Recognition of a HigA antidote protein by a nanobody

Target, a bacterial HigA family addiction module antidote protein: MSRPPTHPGEYIEETLEELNMSARELSLVLGVPTNRITEIVRGRRGITADTALRIGRWLGTGPDVWMNLQKTWELRTAEQDHGADIERSVRPREVAEADSPVYGT

Starting nanobody: EVQLVESGGGLVQPGGSLRLSCAASGRTDNTIYMGWYRQAPGKGRELVAGILVRGDITGYADSVKGRFTISRDNAKNTLYLQMNSLRPEDTAVYYCAFRGPVEGLGRPVLAIYWGQGTLVTVSS

Computed backbone of the complex, before any changes:
């Protein structure tokens, strides 16, 4: 079984630990309610576009990398939780079979 | 404590390609984020692309999406920017940057380390 995907909140938690910052301190820097940050860190809330814009400005990264972090977690989690069931219950759209050349050997 | 050396800039025709490299030395084990930035004449420095080191999560400015690819080589401690379909508006000095915590006045702060820059000129 592969590693469970890392929730974006773990990345935020590690950043806070490296900076010796509390969730409250980050919330003041970002101008958001403290519970937004604590819920992200606990893995109960994802990174929204608003949060990505605020973090992206604070760290100079822009928002795109934070949105992609969230997207990656969502896809990997869904694949682990539902991937086999989806493959059994959803068929790819059928396409016309391409003609194969007759190879004269 | 971190030294960054860019290379790979030059003169290229519109539609051409270049690959920029950024070799890092010194203490890089606590780096959180690596990025490419650019500054055109008379303009401010703007983000081009970045990587969150944990998980290798990439992001791009809208103006370069689909044309530029950021990557890194962990073994060589090197950051790359592959630039395809270059346009005259891509002309700028390109800088790499590494971001990580360092000891500050009484507590850790996020520092940013810059390279010297490499000039990319896209001549119409």
């Amino acid at each position: 079984m592969s590693r469970p995907p890392t929730h974006p909140g773990e990345y935020i938690e590690e950043t806070l630990e490296e900076l010796n910052m509390s969730a409250r301190e980050l919330s003041l820097v970002l101008g958001v309610p403290t519970n937004r940050i604590t819920e992200i860190v606990r893995g109960r809330r994802g990174i929204t576009a608003d949060t990505a814009l605020r973090i992206g400005r604070w760290l100079g990264t822009g928002p795109d990398v934070w949105m992609n972090l969230q997207k990656t977690w969502e896809l990997r989690t869904a694949e682990q939780d539902h991937g086999a069931d989806i493959e059994r219950s959803v068929r790819p759209r059928e396409v016309a079979e391409a003609d194969s050349p007759v190879y004269g050997t | 404590e971190v030294q960054l050396v860019e290379s790979g800039g030059g003169l290229v025709q519109p539609g051409g390609s270049l690959r920029l490299s950024c070799a890092a030395s010194g203490r890089t084990d606590n780096t959180i984020y690596m990025g490419w930035y650019r500054q055109a004449p008379g303009k401010g420095r703007e983000l081009v692309a970045g990587i969150l080191v944990r998980g290798d999560i990439t992001g791009y400015a809208d103006s370069v999406k689909g044309r530029f690819t950021i990557s890194r080589d962990n073994a060589k401690n090197t950051l790359y920017l592959q630039m395809n379909s270059l346009r005259p508006e891509d002309t700028a000095v390109y800088y790499c940057a590494f971001r990580g915590p360092v000891e500050g006045l009484g507590r850790p702060v996020l520092a940013i380390y810059w390279g010297q820059g490499t000039l990319v000129t896209v001549s119409s």

The site is mostly helical. One target stretch presents Y11, T15 and L19 among the acidic E14, E18 and E25. Another runs from W58 and L59 through the G60–T61–G62 loop to D64, V65, W66, N68 and L69. Residues are numbered sequentially along each chain, not by an antibody scheme.

All structures and binding outcomes here are computed, not measured. Every swap is in the nanobody, and each candidate is compared with the parent sequence, the best design up to that point.

1. Our model suggests that I57->V/G59->D greatly hinders recognition of the target. Shortening CDR2 residue 57 gives up packing on target V65, N68 and T72, while keeping L69 and adding Y11. The new aspartate hydrogen-bonds to target V65 and N68 but sits near target D64. Like-charge repulsion may be costly here, and backbone hydrogen bonds from binder I32, T58 and Y60 also disappear. The parent sequence stays.

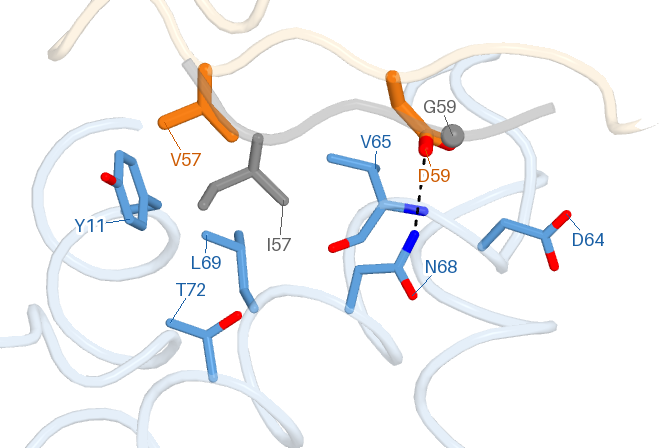
I57->V/G59->D near target D64, V65, N68 and L69, with old side chains in gray, new ones in orange and target residues in blue. Here and below, any dashes link polar atoms that lie close in one sampled model; some don't hold up in repeat predictions, and the text doesn't count them.

2. In simulations of the complex, the I32->L/V109->I variant is predicted to bind about as favorably as the parent sequence, which is retained. CDR1 residue 32 exchanges a backbone hydrogen bond to target Y11 for packing against target E14 and E18, perhaps an even trade. CDR3 residue 109 only grazes target L19 in either form.

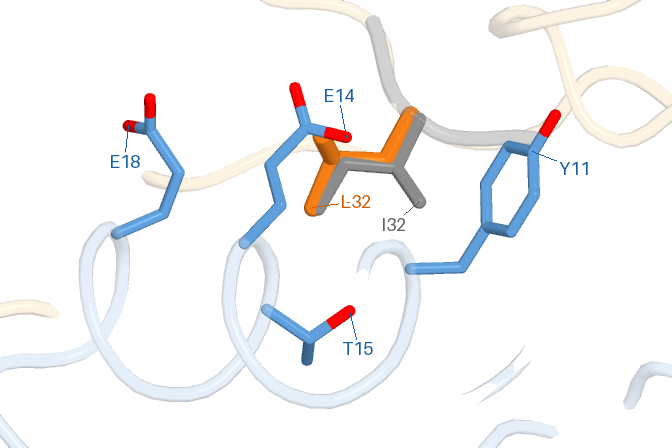
I32->L beside target Y11, E14, T15 and E18.

3. Carrying I57->V/P108->A, the binder is predicted to interact more weakly than the parent sequence, and both swaps are dropped. V57 keeps target N68 and L69 but loses V65 and T72. In CDR3, A108 reaches only target L19, where proline also covered E18 and N20. Both swaps remove nonpolar bulk, so reduced packing is a plausible cause.

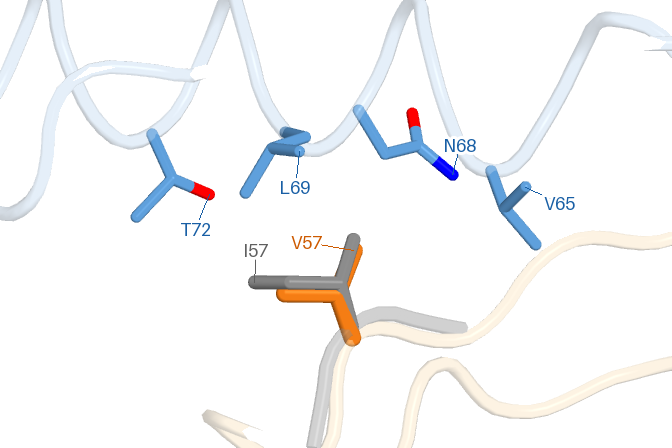
I57->V beside target V65, N68, L69 and T72.

4. Our model suggests that Y33->R/R54->V severely impairs recognition, and the pair is discarded. No reliable arrangement of the complex emerges, so new contacts cannot be read. In the parent sequence, Y33 rests on target T61, while R54 packs on target Y11 and E14 and forms salt bridges with E10 and E14. Valine cannot pair with these acids, although the new charge in CDR1 may also matter.

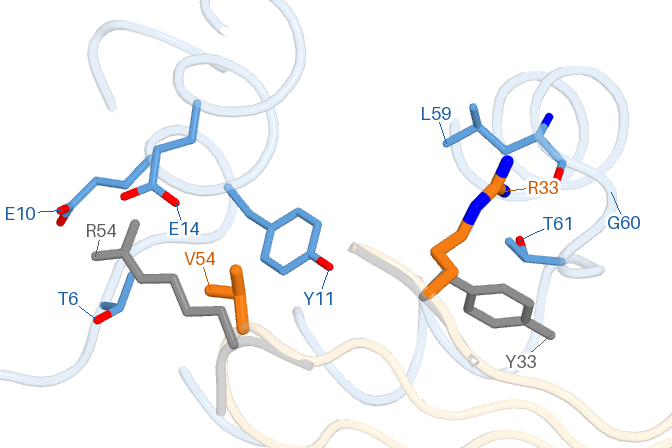
Y33->R/R54->V laid onto the earlier design's pose, near target E10, Y11, E14 and T61.

5. In simulations, the Y33->A/R99->N variant is predicted to bind more favorably, and it becomes the parent sequence. Y33 lay on target T61, and R99 in CDR3 packed on target L59 and hydrogen-bonded to its backbone. Their smaller replacements make only glancing contact. Binder I32 now packs on target L59 and framework L47 on target G62, although some contacts go, including the salt bridge from R54 to target E10. Removing bulk may let the nanobody settle around the target loop, but neither swap can be credited alone.

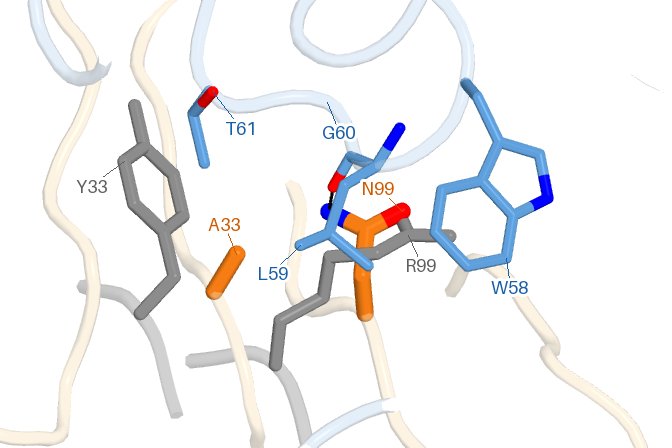
Y33->A/R99->N facing target W58, L59, G60 and T61.

6. Carrying N99->H/P101->L, the binder has a much weaker predicted interaction, so the parent sequence stands. H99 hydrogen-bonds to the backbone of target L59 and packs on G60, while L101 presses on target E18 and L19, which proline only brushed. Meanwhile, binder I32 loses target L59 and R54 loses its packing on target E14. The larger CDR3 side chains may gain their contacts by displacing more useful ones.

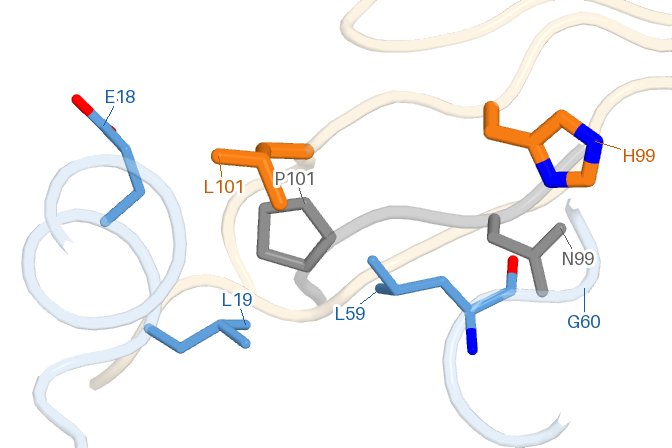
N99->H/P101->L near target E18, L19, L59 and G60.

7. Our model suggests that G35->S/G50->Q/L110->W strongly hinders recognition, and none is kept. Residue 35 has no lasting target contact either way. Q50 fills space against target T61 and V65, where glycine hardly reached. In CDR3, W110 retains target L19 and L59 and adds a hydrogen bond to the L59 backbone, but loses leucine's contact with target W58. Binder I32 and L47 also lose their packing, which suggests crowding around the target loop.

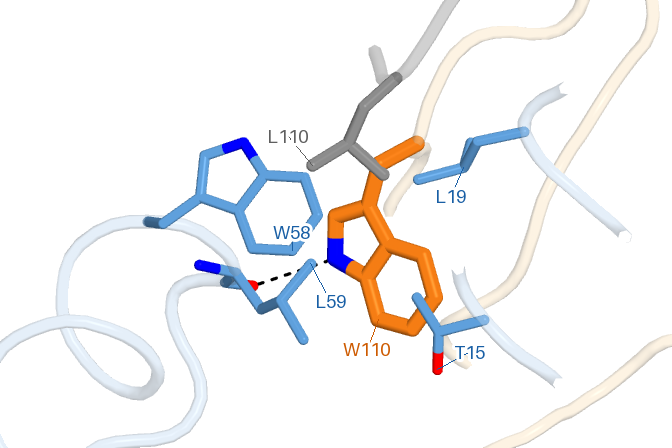
L110->W among target T15, L19, W58 and L59.

8. The T58->E/P101->V variant is computed to bind about as well as the parent sequence and does not replace it. Binder residue 58 keeps its hydrogen bond to target N68, a backbone interaction that needs no particular side chain. V101 adds packing on target E18 and L19, possibly offset by binder I32 leaving target L59.

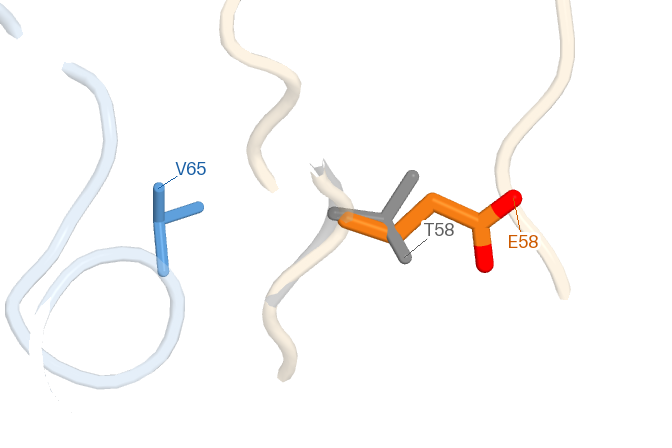
T58->E near target V65.

9. With M34->Q/L52->V/R54->M, the modelled interaction is far weaker than that of the parent sequence, which remains. Q34 loses methionine's faint contact with target G60. In CDR2, V52 holds target V65 and W66 but no longer reaches Y11. M54 packs on target Y11 and E14 as arginine did, yet cannot form the salt bridge. Reach at 52 and charge at 54 may both count.

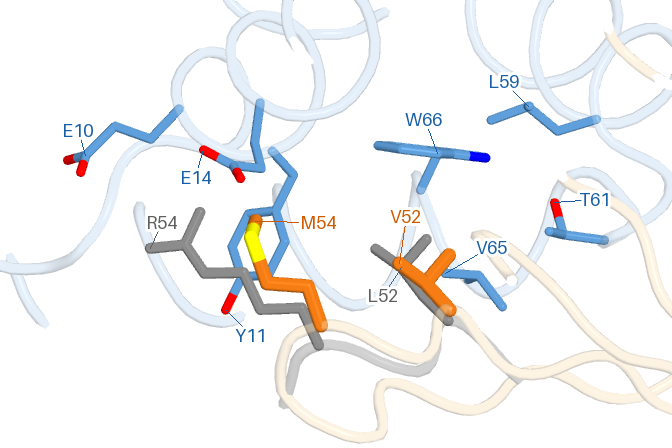
L52->V/R54->M near target Y11, E14, V65 and W66.

10. Our model suggests that I32->L/P108->K/A111->Y enhances recognition, and this candidate becomes the parent sequence. Isoleucine packed only on target L59, whereas L32 spans E18, L19 and L59. K108 retains proline's packing on target L19, gives up N20 and hydrogen-bonds to the backbone of E18; its charge should also suit this acidic surface. Y111 has no steady target contact. Binder A33 gains packing on target L59, and L52 on T61. Since I32->L brought no gain in candidate 2, any benefit from it may depend on the surrounding swaps.

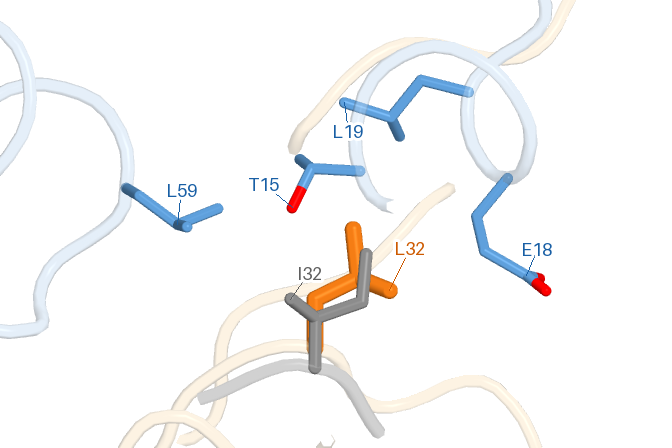
I32->L among target T15, E18, L19 and L59.

11. In simulations, the L52->A/G59->R variant is predicted to bind far less favorably, and it is set aside. Its position on the target is too uncertain to assign contacts. Alanine probably cannot replace leucine's packing on target Y11, T61, V65 and W66. Arginine might seem a partner for target D64, but there may be little room where the binder's glycine sat.

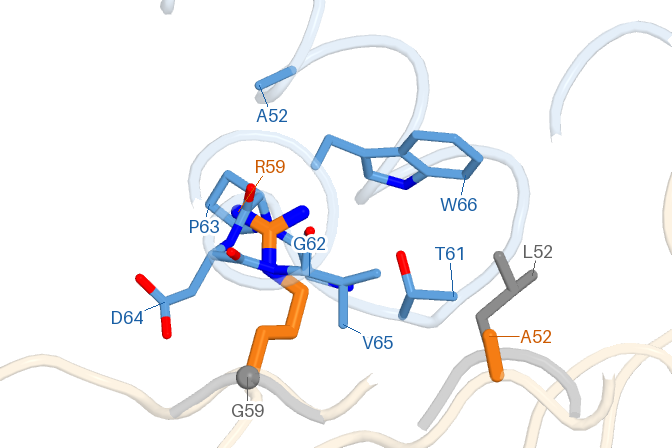
L52->A/G59->R laid onto the earlier design's pose, near target T61, D64, V65 and W66.

12. Carrying R107->T/L110->V, the binder is expected to interact much more weakly, and the parent sequence is kept. T107 forfeits the CDR3 salt bridge to target E25 and merely skims target L19. V110 packs on target L19 and L59 but misses W58, as tryptophan did in candidate 7. Binder L32 and A33 also lose target L59, suggesting that the swaps disturb the wider hydrophobic contact.

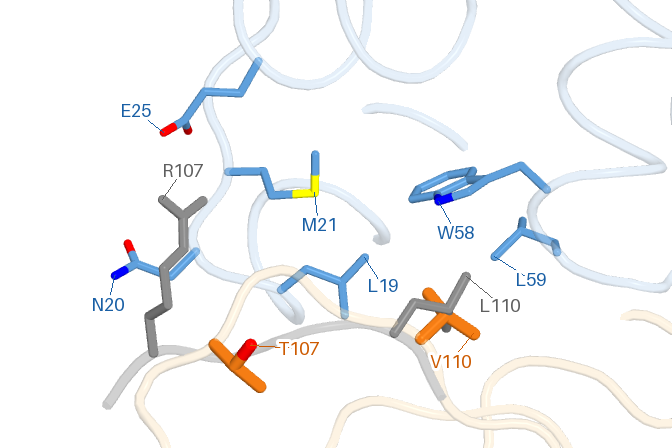
R107->T/L110->V near target L19, E25, W58 and L59.

13. Our model suggests that D56->G/N99->H sharply reduces recognition, so neither is carried forward. CDR2 residue 56 makes no steady target contact, though glycine could loosen the loop. H99 again packs on the target and hydrogen-bonds to its L59 backbone. Binder K108 trades target E18 and L19 for a salt bridge with E25. Histidine has now accompanied a large predicted loss with different partner swaps, hinting that it fits poorly here.

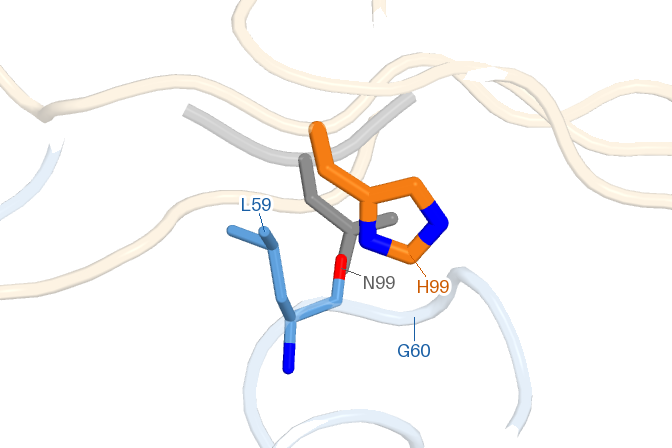
N99->H beside target L59 and G60.

14. The G50->Q/R54->M/P101->Y variant is computed to bind much less favorably than the parent sequence and is not kept. Q50 again packs on target T61 and V65. M54 contacts target Y11, including through a backbone hydrogen bond, but loses E14 and its salt bridge. Y101 hydrogen-bonds to target T15 and covers E18 and L19, while binder L32 loses those same two residues. Competition for that surface may add to the cost of the missing charge.

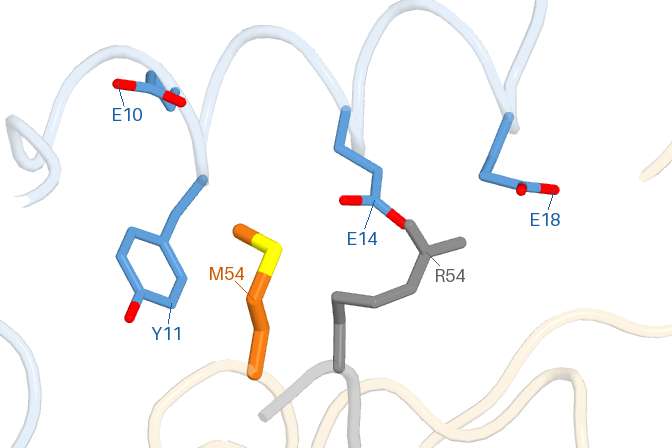
R54->M near target E10, Y11, E14 and E18.

15. With L52->D/R54->K/G59->R, the predicted interaction is far weaker, and the parent sequence is unchanged. The model finds no dependable way to place the binder. Aspartate would put a charge where leucine met the nonpolar surfaces of target Y11, V65 and W66, and R59 may again lack room. K54 preserves the positive charge, but this candidate cannot show whether lysine suffices.

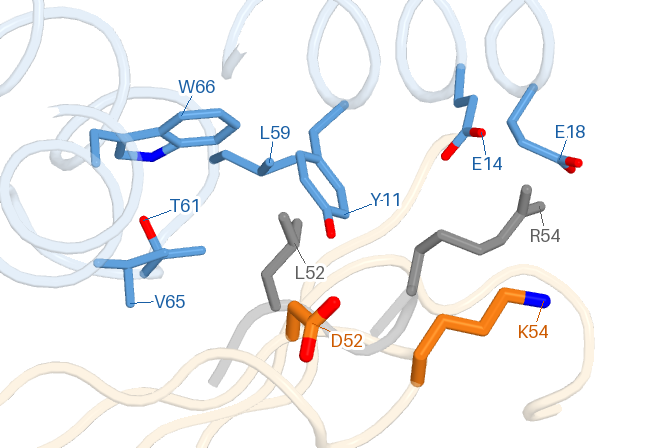
L52->D/R54->K laid onto the earlier design's pose, near target Y11, E14, V65 and W66.

16. Our model suggests that M34->K/P101->A/G104->V hinders recognition, and all are dropped. K34 loses a marginal contact with target G60, A101 only brushes target E18 and L19, and CDR3 residue 104 stays clear of the target. The contacts do not explain the loss. Methionine at 34 usually faces a nanobody's core, where lysine could be disruptive.

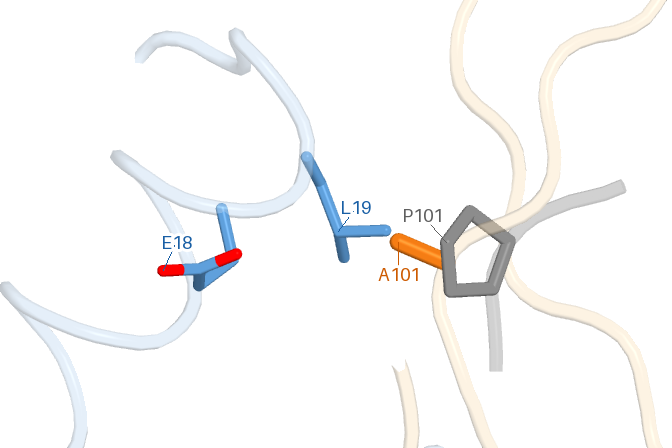
P101->A beside target E18 and L19.

17. In simulations, the I51->T/P101->T variant is predicted to bind less favorably, leaving the parent sequence in place. T51 in CDR2 lightly touches target T61 and V65, and T101 target E18 and L19, little more than their predecessors did. Binder K108 loses its hydrogen bond to the backbone of target E18, which may reflect a shift in loop shape.

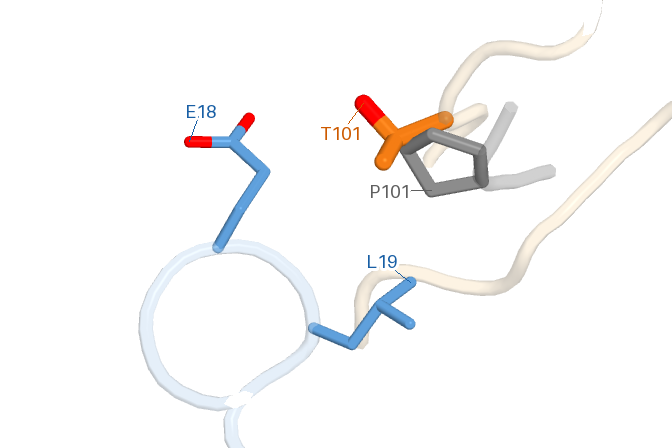
P101->T beside target E18 and L19.

The best design overall is candidate 10, which carries I32->L/Y33->A/R99->N/P108->K/A111->Y relative to the start. It has a confidently modelled interface and is predicted to bind better than the starting nanobody.

Final sequence: EVQLVESGGGLVQPGGSLRLSCAASGRTDNTLAMGWYRQAPGKGRELVAGILVRGDITGYADSVKGRFTISRDNAKNTLYLQMNSLRPEDTAVYYCAFNGPVEGLGRKVLYIYWGQGTLVTVSS

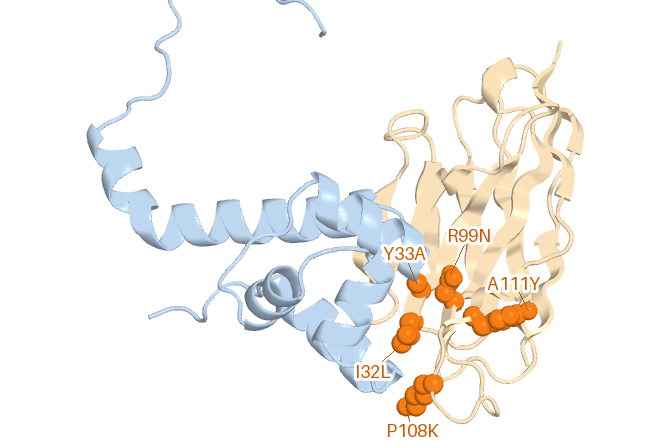
The final complex, with the target in pale blue, the binder in pale orange and the side chains that differ from the start as orange spheres.

The predictions favor medium-sized aliphatic side chains on this target's nonpolar surfaces. Binder L52 covers target Y11, T61, V65 and W66, binder I57 meets target V65 and L69, and binder L32 and L110 share target L59, with L110 also reaching W58. They favor positive charge toward the target's acids: binder R54 with E14, R107 with E25 and framework K65 with D64. Binder K108 hydrogen-bonds to the backbone of target E18, and the backbones of binder T58 and Y60 engage target N68 and D64.

Near the target's L59–G62 segment, the predictions favor small side chains, namely binder A33, N99 and G50, with glycine also kept at binder 59 beside target D64. They disfavor histidine at 99, shorter side chains at 52 and 57, a shorter or bulkier one at 110, and loss of the charge at 54 or 107. Because the swaps always came in combination, these preferences are inferences, and added contacts often accompany weaker predicted binding when existing ones are displaced.